# Substitutions in a minibinder against an Azospirillum DUF2383 protein

The target is a DUF2383 domain-containing protein from Azospirillum.

Target sequence: MTADDTSGGDGAVRQQMARSTRAEAVELVIAAYDSLSEQRRITFHIAQAQDFTVLAELILKDPKARRRPTQLGHAAMVQDSARYHMERALGLAQDEITVLRELFRSTLDQLAQAQIAVGFYSRHAHQLEVLLREQTEVDVRDAMGRA

Starting binder sequence: MDDALRERIDEVLREFIERMKSGDWSSEDEIAQFAAEMSKALFFWDEVGADEDEWDDEDYAILRELLEFAKR

A model of the two together, with the target as the first chain:
């Protein structure tokens, strides 16, 4: 029996509590992201890409970092996260453009159909107005002839 | 990872959790800022801390600066 059993027990409890806190934070981040509009999700990813790019530059400015494989590895991981966010922003923006193009074309089609319908009903209303006027003239003429 | 740095990351995570539970979601901009801050903190917890035994005091000082930058 060694001191590691006591430290292992404390370390295991601390690790379990840390994993539980992390899991809750991840759930809250996901919920926050899911509550954002599409446009806000795009700008979120752009901002994250910019922030990770700056972080990578800060790591690489240290001359010691360029000579240490561990720090170069971490800078590469930060750069990879920046790239991931840029690719996500681009994908979401491209999807939005596609959706908006489809909506625009559908709206133009609906406008064209509405213009055809206005023309149709305008002609029929005019025809009915003419017929009503003609019937009124006949009725007046008939009423006067009876008299 | 330095115990002080790990504790700082835990503090940021606990603050984020408290803010979200309090319903301090006053605007989309604040929601996105909280999510961005927490995403960076989680990244440092998961990705950087995996090799903490290879880090010296100067490496941790740089990370503390970066973590404070991520909190902006």
């Amino acid at each position: 029996m060694t001191a590691d059993d006591t430290s292992g027990g404390d370390g295991a409890v601390r690790q379990q509590m840390a994993r539980s806190t992390r899991a809750e934070a991840v759930e809250l981040v996901i919920a926050a992201y899911d509550s954002l509009s599409e446009q806000r999700r795009i700008t979120f990813h752009i901002a994250q890409a910019q922030d990770f790019t700056v972080l990578a530059e800060l790591i690489l400015k240290d001359p010691k970092a360029r000579r240490r494989p561990t720090q170069l590895g971490h800078a590469a991981m930060v750069q990879d996260s920046a790239r991931y966010h840029m690719e996500r922003a681009l994908g979401l923006a491209q999807d939005e453009i596609t959706v908006l193009r489809e909506l625009f074309r559908s709206t133009l089609d609906q406008l064209a159909q509405a213009q055809i319908a206005v023309g149709f009903y305008s002609r029929h209303a005019h025809q009915l107005e003419v017929l009503l006027r003609e019937q009124t003239e006949v009725d007046v003429r008939d009423a006067m002839g009876r008299a | 990872m330095d115990d002080a740095l790990r504790e700082r990351i835990d503090e940021v995570l606990r603050e984020f959790i408290e803010r979200m539970k309090s319903g301090d979601w006053s605007s989309e901009d604040e929601i996105a800022q909280f999510a961005a801050e927490m995403s960076k903190a989680l990244f440092f917890w998961d990705e950087v801390g995996a090799d903490e035994d290879e880090w010296d005091d100067e490496d941790y000082a740089i990370l503390r600066e970066l973590l404070e930058f991520a909190k902006r």

All structures here are computer models, and every effect on binding is predicted from them rather than measured.

## Design 1: E47M

Binder E47, in helix 2, only grazes the target's H74 and M77. What happens with methionine here?

Result: The substitution is predicted to be helpful and is kept. M47 settles against both residues, probably because a flexible, nonpolar side chain suits these neighbors better than a charged one.

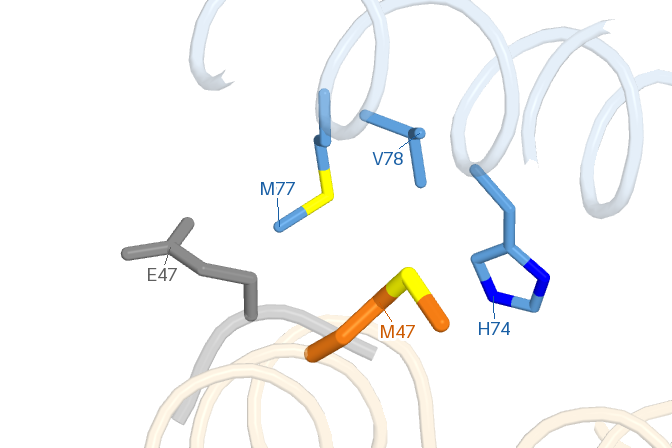
E47M beside target H74, M77 and V78, with the old side chain gray, the new one orange and target residues blue. Here and below, any dashes link polar atoms that lie close in one sampled model; a bond that most other predictions lack is treated as absent in the text.

## Design 2: D10E + I62K

Binder D10 in helix 1 brushes target A18 and T21, and I62 in helix 3 brushes target D62 and Q71. How do a longer acid and a lysine fare?

Result: The pair is predicted to be helpful, and both carry forward. E10 rests against target A18, while K62 forms a salt bridge with target D62 and lies along Q71. Charge pairing is a plausible reason, though neither substitution is tested alone.

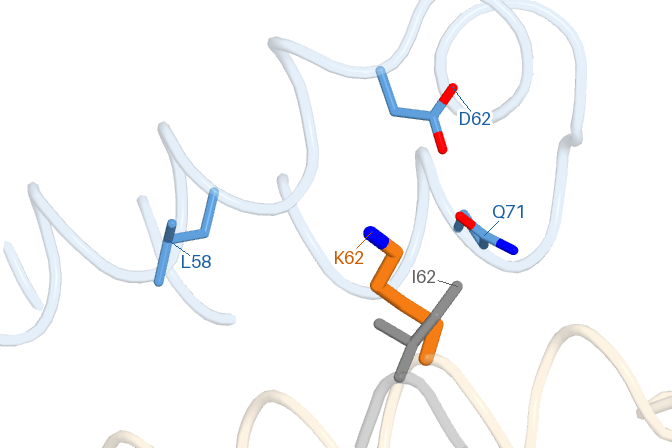
I62K near target L58, D62 and Q71.

## Design 3: E10D + G49E + D51T

Binder E10 touches target A18, whereas G49 and D51 in helix 2 have no lasting contact. What comes of changing all three?

Result: This combination is predicted to be helpful and becomes the best design so far. Position 10 is aspartate again, and neither it nor E49 holds a contact. T51 sits against target H74 and hydrogen bonds to it, which may explain the gain, although the credit cannot be separated.

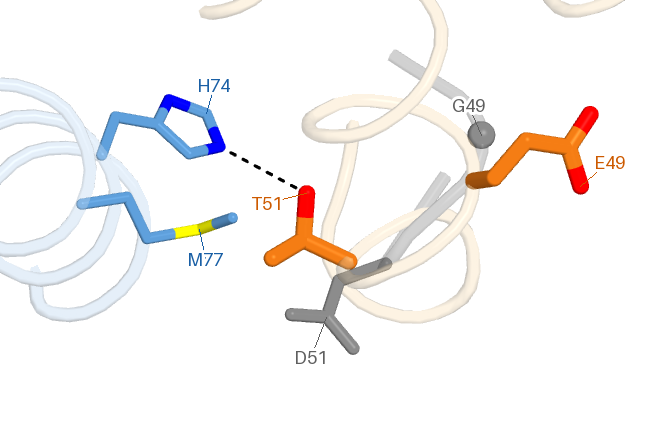
D51T and G49E with target H74 and M77.

## Design 4: S39N + E58T

Binder S39 in helix 2 lightly touches target V29, F44 and Q48, and E58 in helix 3 forms a salt bridge with target R68. What do asparagine and threonine do?

Result: Together they are predicted to be harmful and are dropped. N39 hydrogen bonds to target Q48, but T58 merely grazes Q71. Losing the R68 bridge may outweigh the new bond, or asparagine may itself fit poorly.

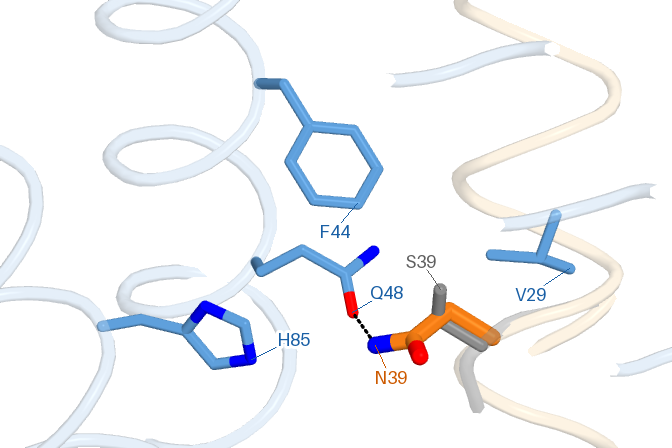
S39N among target V29, F44, Q48 and H85.

## Design 5: S39G + L42I + K62T

Binder S39 skims target V29, F44 and Q48, L42 in helix 2 covers A25, V26 and V29, and K62 meets D62 and Q71. How does this trio of substitutions fare?

Result: The set is predicted to be harmful and is discarded. I42 keeps leucine's partners and G39 makes only faint contact. T62 hydrogen bonds to target Q71 but gives up the D62 salt bridge. That loss, or glycine's tendency to loosen a helix, could be responsible.

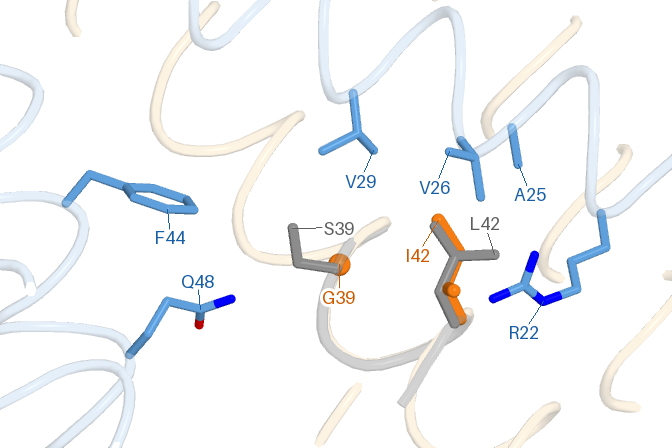
L42I and S39G with target R22, A25, V26, V29, F44 and Q48.

## Design 6: M20L

Binder M20, in helix 1, has no persistent target contact at this stage. Does leucine make a difference?

Result: It is predicted to be helpful and joins the best design so far. L20 also stays off the target, so its own contacts cannot explain this. Elsewhere, binder W45 gains contact with target T21, and K62 hydrogen bonds to the backbone of target L58, suggesting an indirect adjustment.

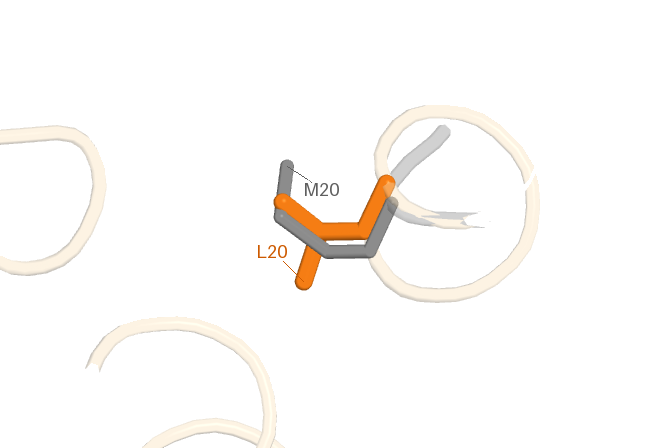
M20L, with no target residue close enough to draw.

## Design 7: D46W

Binder D46, in helix 2, forms a salt bridge with target R22. What if it becomes tryptophan?

Result: This is predicted to be very harmful, so D46 stays. W46 touches target M77 instead, while binder A35 loses target F44 and A36 loses its backbone hydrogen bond to Q48. The bulky ring probably disturbs the helix's seating as well as removing a charge pair.

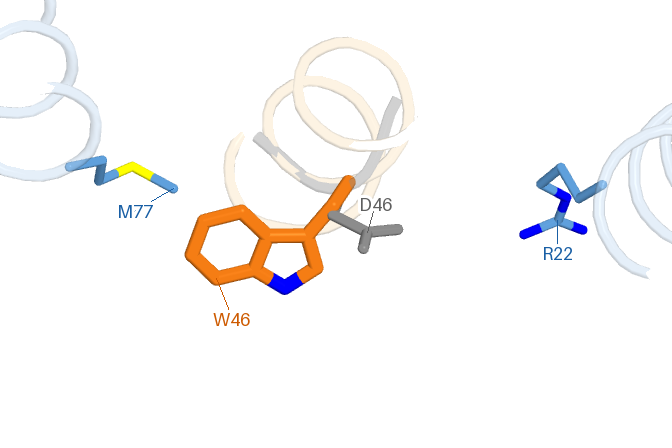
D46W with target R22 and M77.

## Design 8: A36G

Binder A36, in helix 2, lies against target F44, and its backbone hydrogen bonds to Q48. What does removing its methyl group do?

Result: The change is predicted to be harmless, but without a gain it is not adopted. G36 only skims both residues. New contacts elsewhere, including binder L42 with target R22, may compensate.

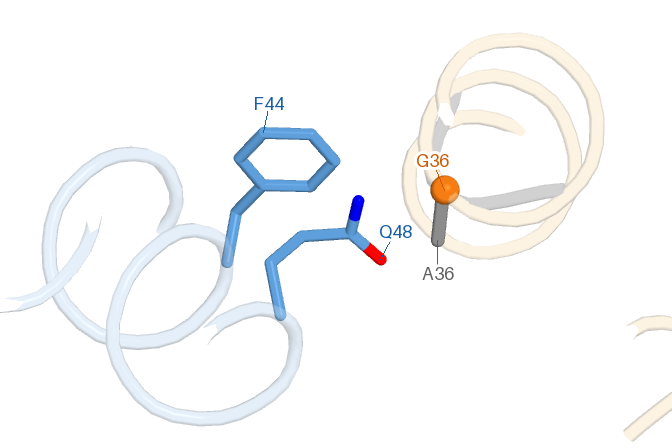
A36G beside target F44 and Q48.

## Design 9: E28D + D29E + M38L

In helix 2, binder E28 and D29 both form salt bridges with target R40. E28 also touches L36 and hydrogen bonds to the S37 backbone, while binder M38 meets target A25 and V29. What follows from swapping the acids and introducing leucine?

Result: The combination is predicted to be harmless and is not retained. D28 still touches target R40 and E29 grazes it, but both bridges disappear. L38 adds target L28. Either the bridges matter little or the extra packing offsets them.

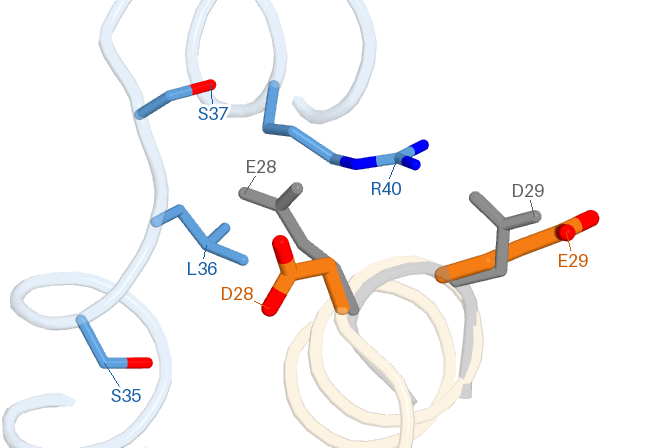
E28D and D29E near target S35, L36, S37 and R40.

## Design 10: I17M + I31V + W55L

Binder I17 in helix 1 touches target T21, I31 in helix 2 touches A32 and L36, and W55 in the loop before helix 3 rests on H74. How do these nonpolar swaps fare?

Result: The trio is predicted to be harmful and is set aside. M17 adds target E24, A25 and L28, and V31 keeps isoleucine's partners. Binder L55 only brushes target T70 and H74, so the missing ring is a suspect.

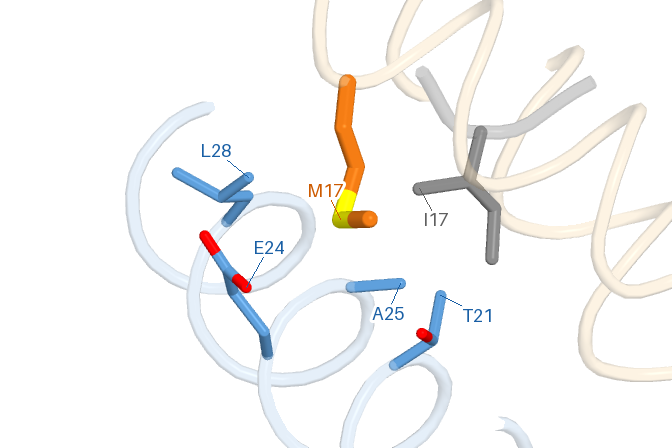
I17M with target T21, E24, A25 and L28, the old binder laid onto the new pose.

## Design 11: I17M + I31V

Binder I17 again starts against target T21, and I31 against A32 and L36. What happens when they change and W55 stays?

Result: The pair is predicted to be neutral and is not kept. V31 holds the same contacts, while M17 grazes target T21 and A25. The comparison points to W55L as the trouble in design 10, probably because leucine cannot cover target H74 as a broad aromatic ring does.

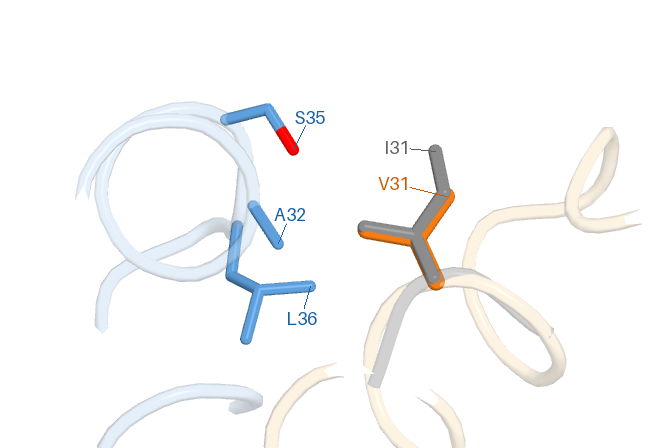
I31V beside target A32, S35 and L36.

## Design 12: R6F + E58D

Binder R6 in helix 1 has no regular target contact, and E58 pairs with target R68. What do an aromatic ring and a shorter acid bring?

Result: They are predicted to be strongly harmful and are dropped. F6 makes no lasting contact, and D58 pairs with target K64 instead of R68. As in design 4, losing this bridge accompanies a decline, suggesting that glutamate's reach matters. R6F could also contribute.

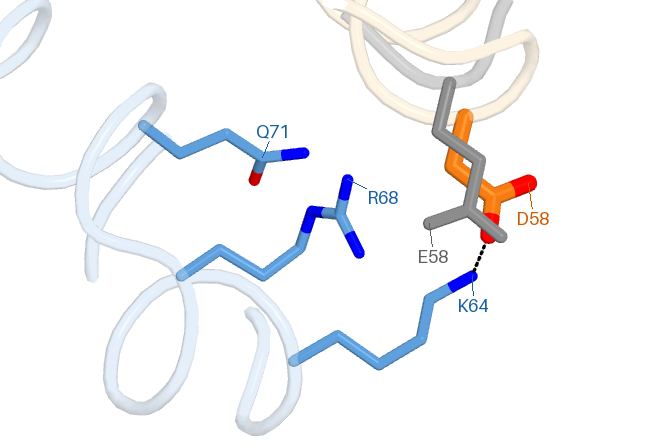
E58D with target K64, R68 and Q71.

## Design 13: E7D

Binder E7, in helix 1, lies against target R14 and forms a salt bridge with it. Does the acid's length matter?

Result: Shortening it is predicted to be harmless, and E7 stays. D7 packs less but preserves the bridge, so either acid seems able to reach.

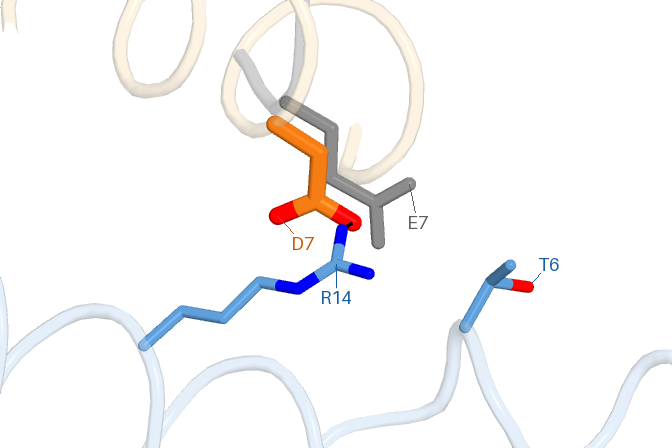
E7D near target T6 and R14.

## Design 14: E7D + E28D + F69Y

Binder E7 pairs with target R14, and E28 engages L36, S37 and R40. F69 in helix 3 lies against target D51, V54, L55 and L58. How do shorter acids and a tyrosine perform?

Result: The set is predicted to be neutral and is not carried forward. D7 keeps its bridge, while D28 only touches target R40. Y69 preserves the ring's contacts and hydrogen bonds to target D51, which yields no net gain in this company.

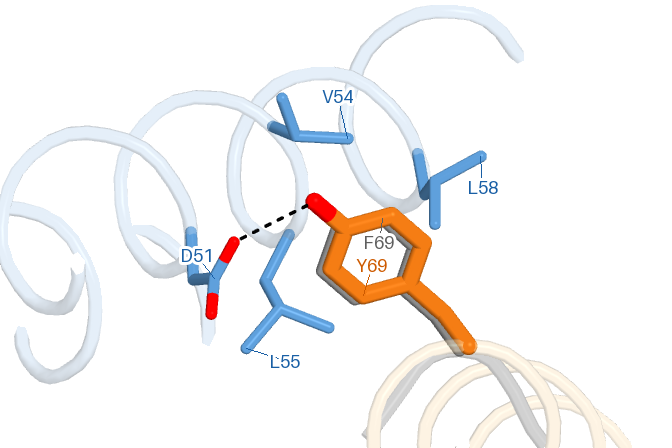
F69Y against target D51, V54, L55 and L58.

## Design 15: M38L

Binder M38 sits against target A25 and V29. What does leucine do by itself?

Result: Alone, it is predicted to be harmless, and M38 remains. L38 again adds target L28 without benefit, making it less likely that it masked a large loss from the acids in design 9.

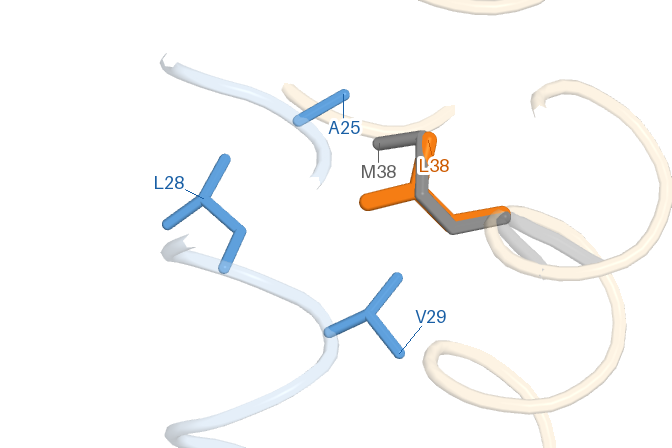
M38L with target A25, L28 and V29.

## Design 16: I17M

Binder I17 rests on target T21. How does methionine fare alone?

Result: It is predicted to be inconsequential, so I17 stays. M17 just brushes target T21 and A25, suggesting that close contact here is optional.

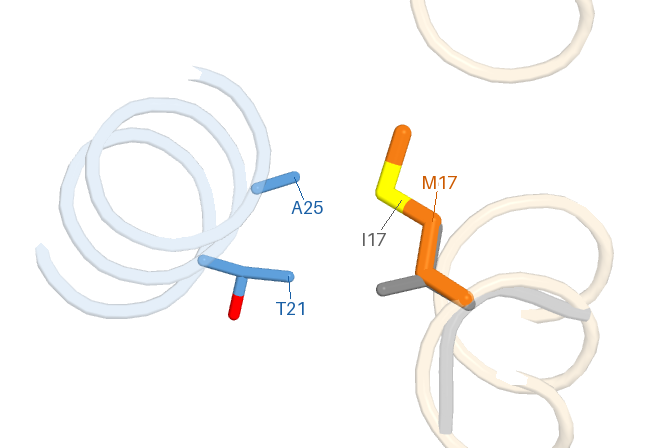
I17M beside target T21 and A25.

## Design 17: E65I

Binder E65, in helix 3, grazes target L58. What happens with a nonpolar side chain?

Result: The swap is predicted to be harmless and is not adopted. I65 makes no consistent target contact, so its hydrophobic surface apparently goes unused.

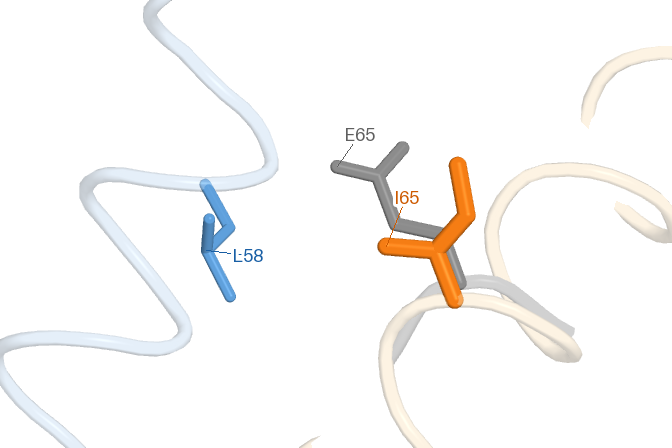
E65I near target L58.

## Design 18: M47T

Binder M47 touches target H74 and M77. What does threonine do in its place?

Result: This substitution is predicted to be harmful, and methionine stays. T47 keeps target H74 but loses M77. With design 1, this suggests that the position needs both reach and nonpolar character.

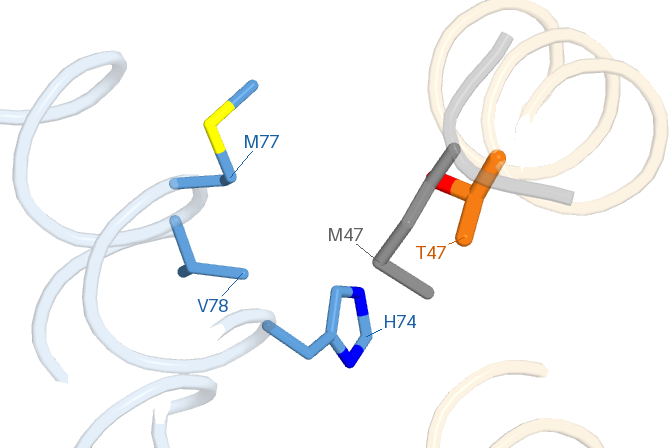
M47T with target H74, M77 and V78.

## Design 19: L42I

Binder L42 lies against target A25 and V26. Does moving its branch point matter?

Result: Isoleucine is predicted to be harmless, and L42 remains. I42 keeps both partners and also touches target V29. This shifts suspicion in design 5 toward S39G or K62T.

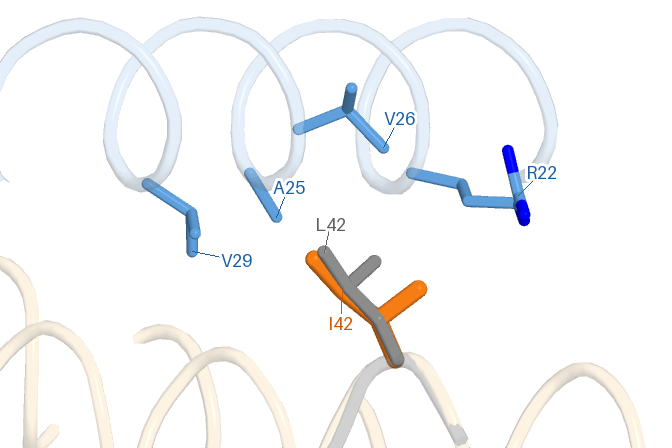
L42I among target R22, A25, V26 and V29.

## What this target wants from a binder

The best design overall is design 6, which carries M20L + E47M + G49E + D51T + I62K. It is predicted to bind far better than the starting binder, with a confidently modelled interface.

Final binder sequence: MDDALRERIDEVLREFIERLKSGDWSSEDEIAQFAAEMSKALFFWDMVEATEDEWDDEDYAKLRELLEFAKR

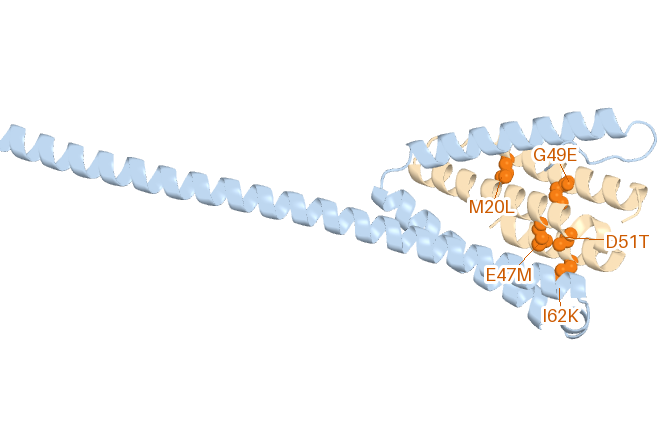
The final complex, with the target pale blue, the binder pale orange and side chains that differ from the start as orange spheres.

Binder helix 2 carries much of the interface. The predictions favor a long nonpolar side chain at binder position 47 to span target H74 and M77, and tryptophan at 55 against H74. Threonine at 51, which hydrogen bonds to H74, and lysine at 62 also appear favorable, though both arrive with other substitutions. Leucine at 20 is favored despite making no direct contact.

The models also favor aspartate at binder position 46 for target R22 and, less certainly, glutamate at 58 for target R68. Binder positions 38 and 42 accept similar nonpolar residues against the patch around target A25, while 7, 17, 31, 36 and 65 tolerate the changes tried. Binder F43 against target F52 and V78, and L66 against target L55 and L58, provide hydrophobic contacts whose importance is untested.

The predictions argue against tryptophan at binder position 46, threonine at 47 and leucine at 55. They also suggest caution at 39, 58 and 62, where every departure from serine, glutamate or lysine comes in a design predicted to be harmful.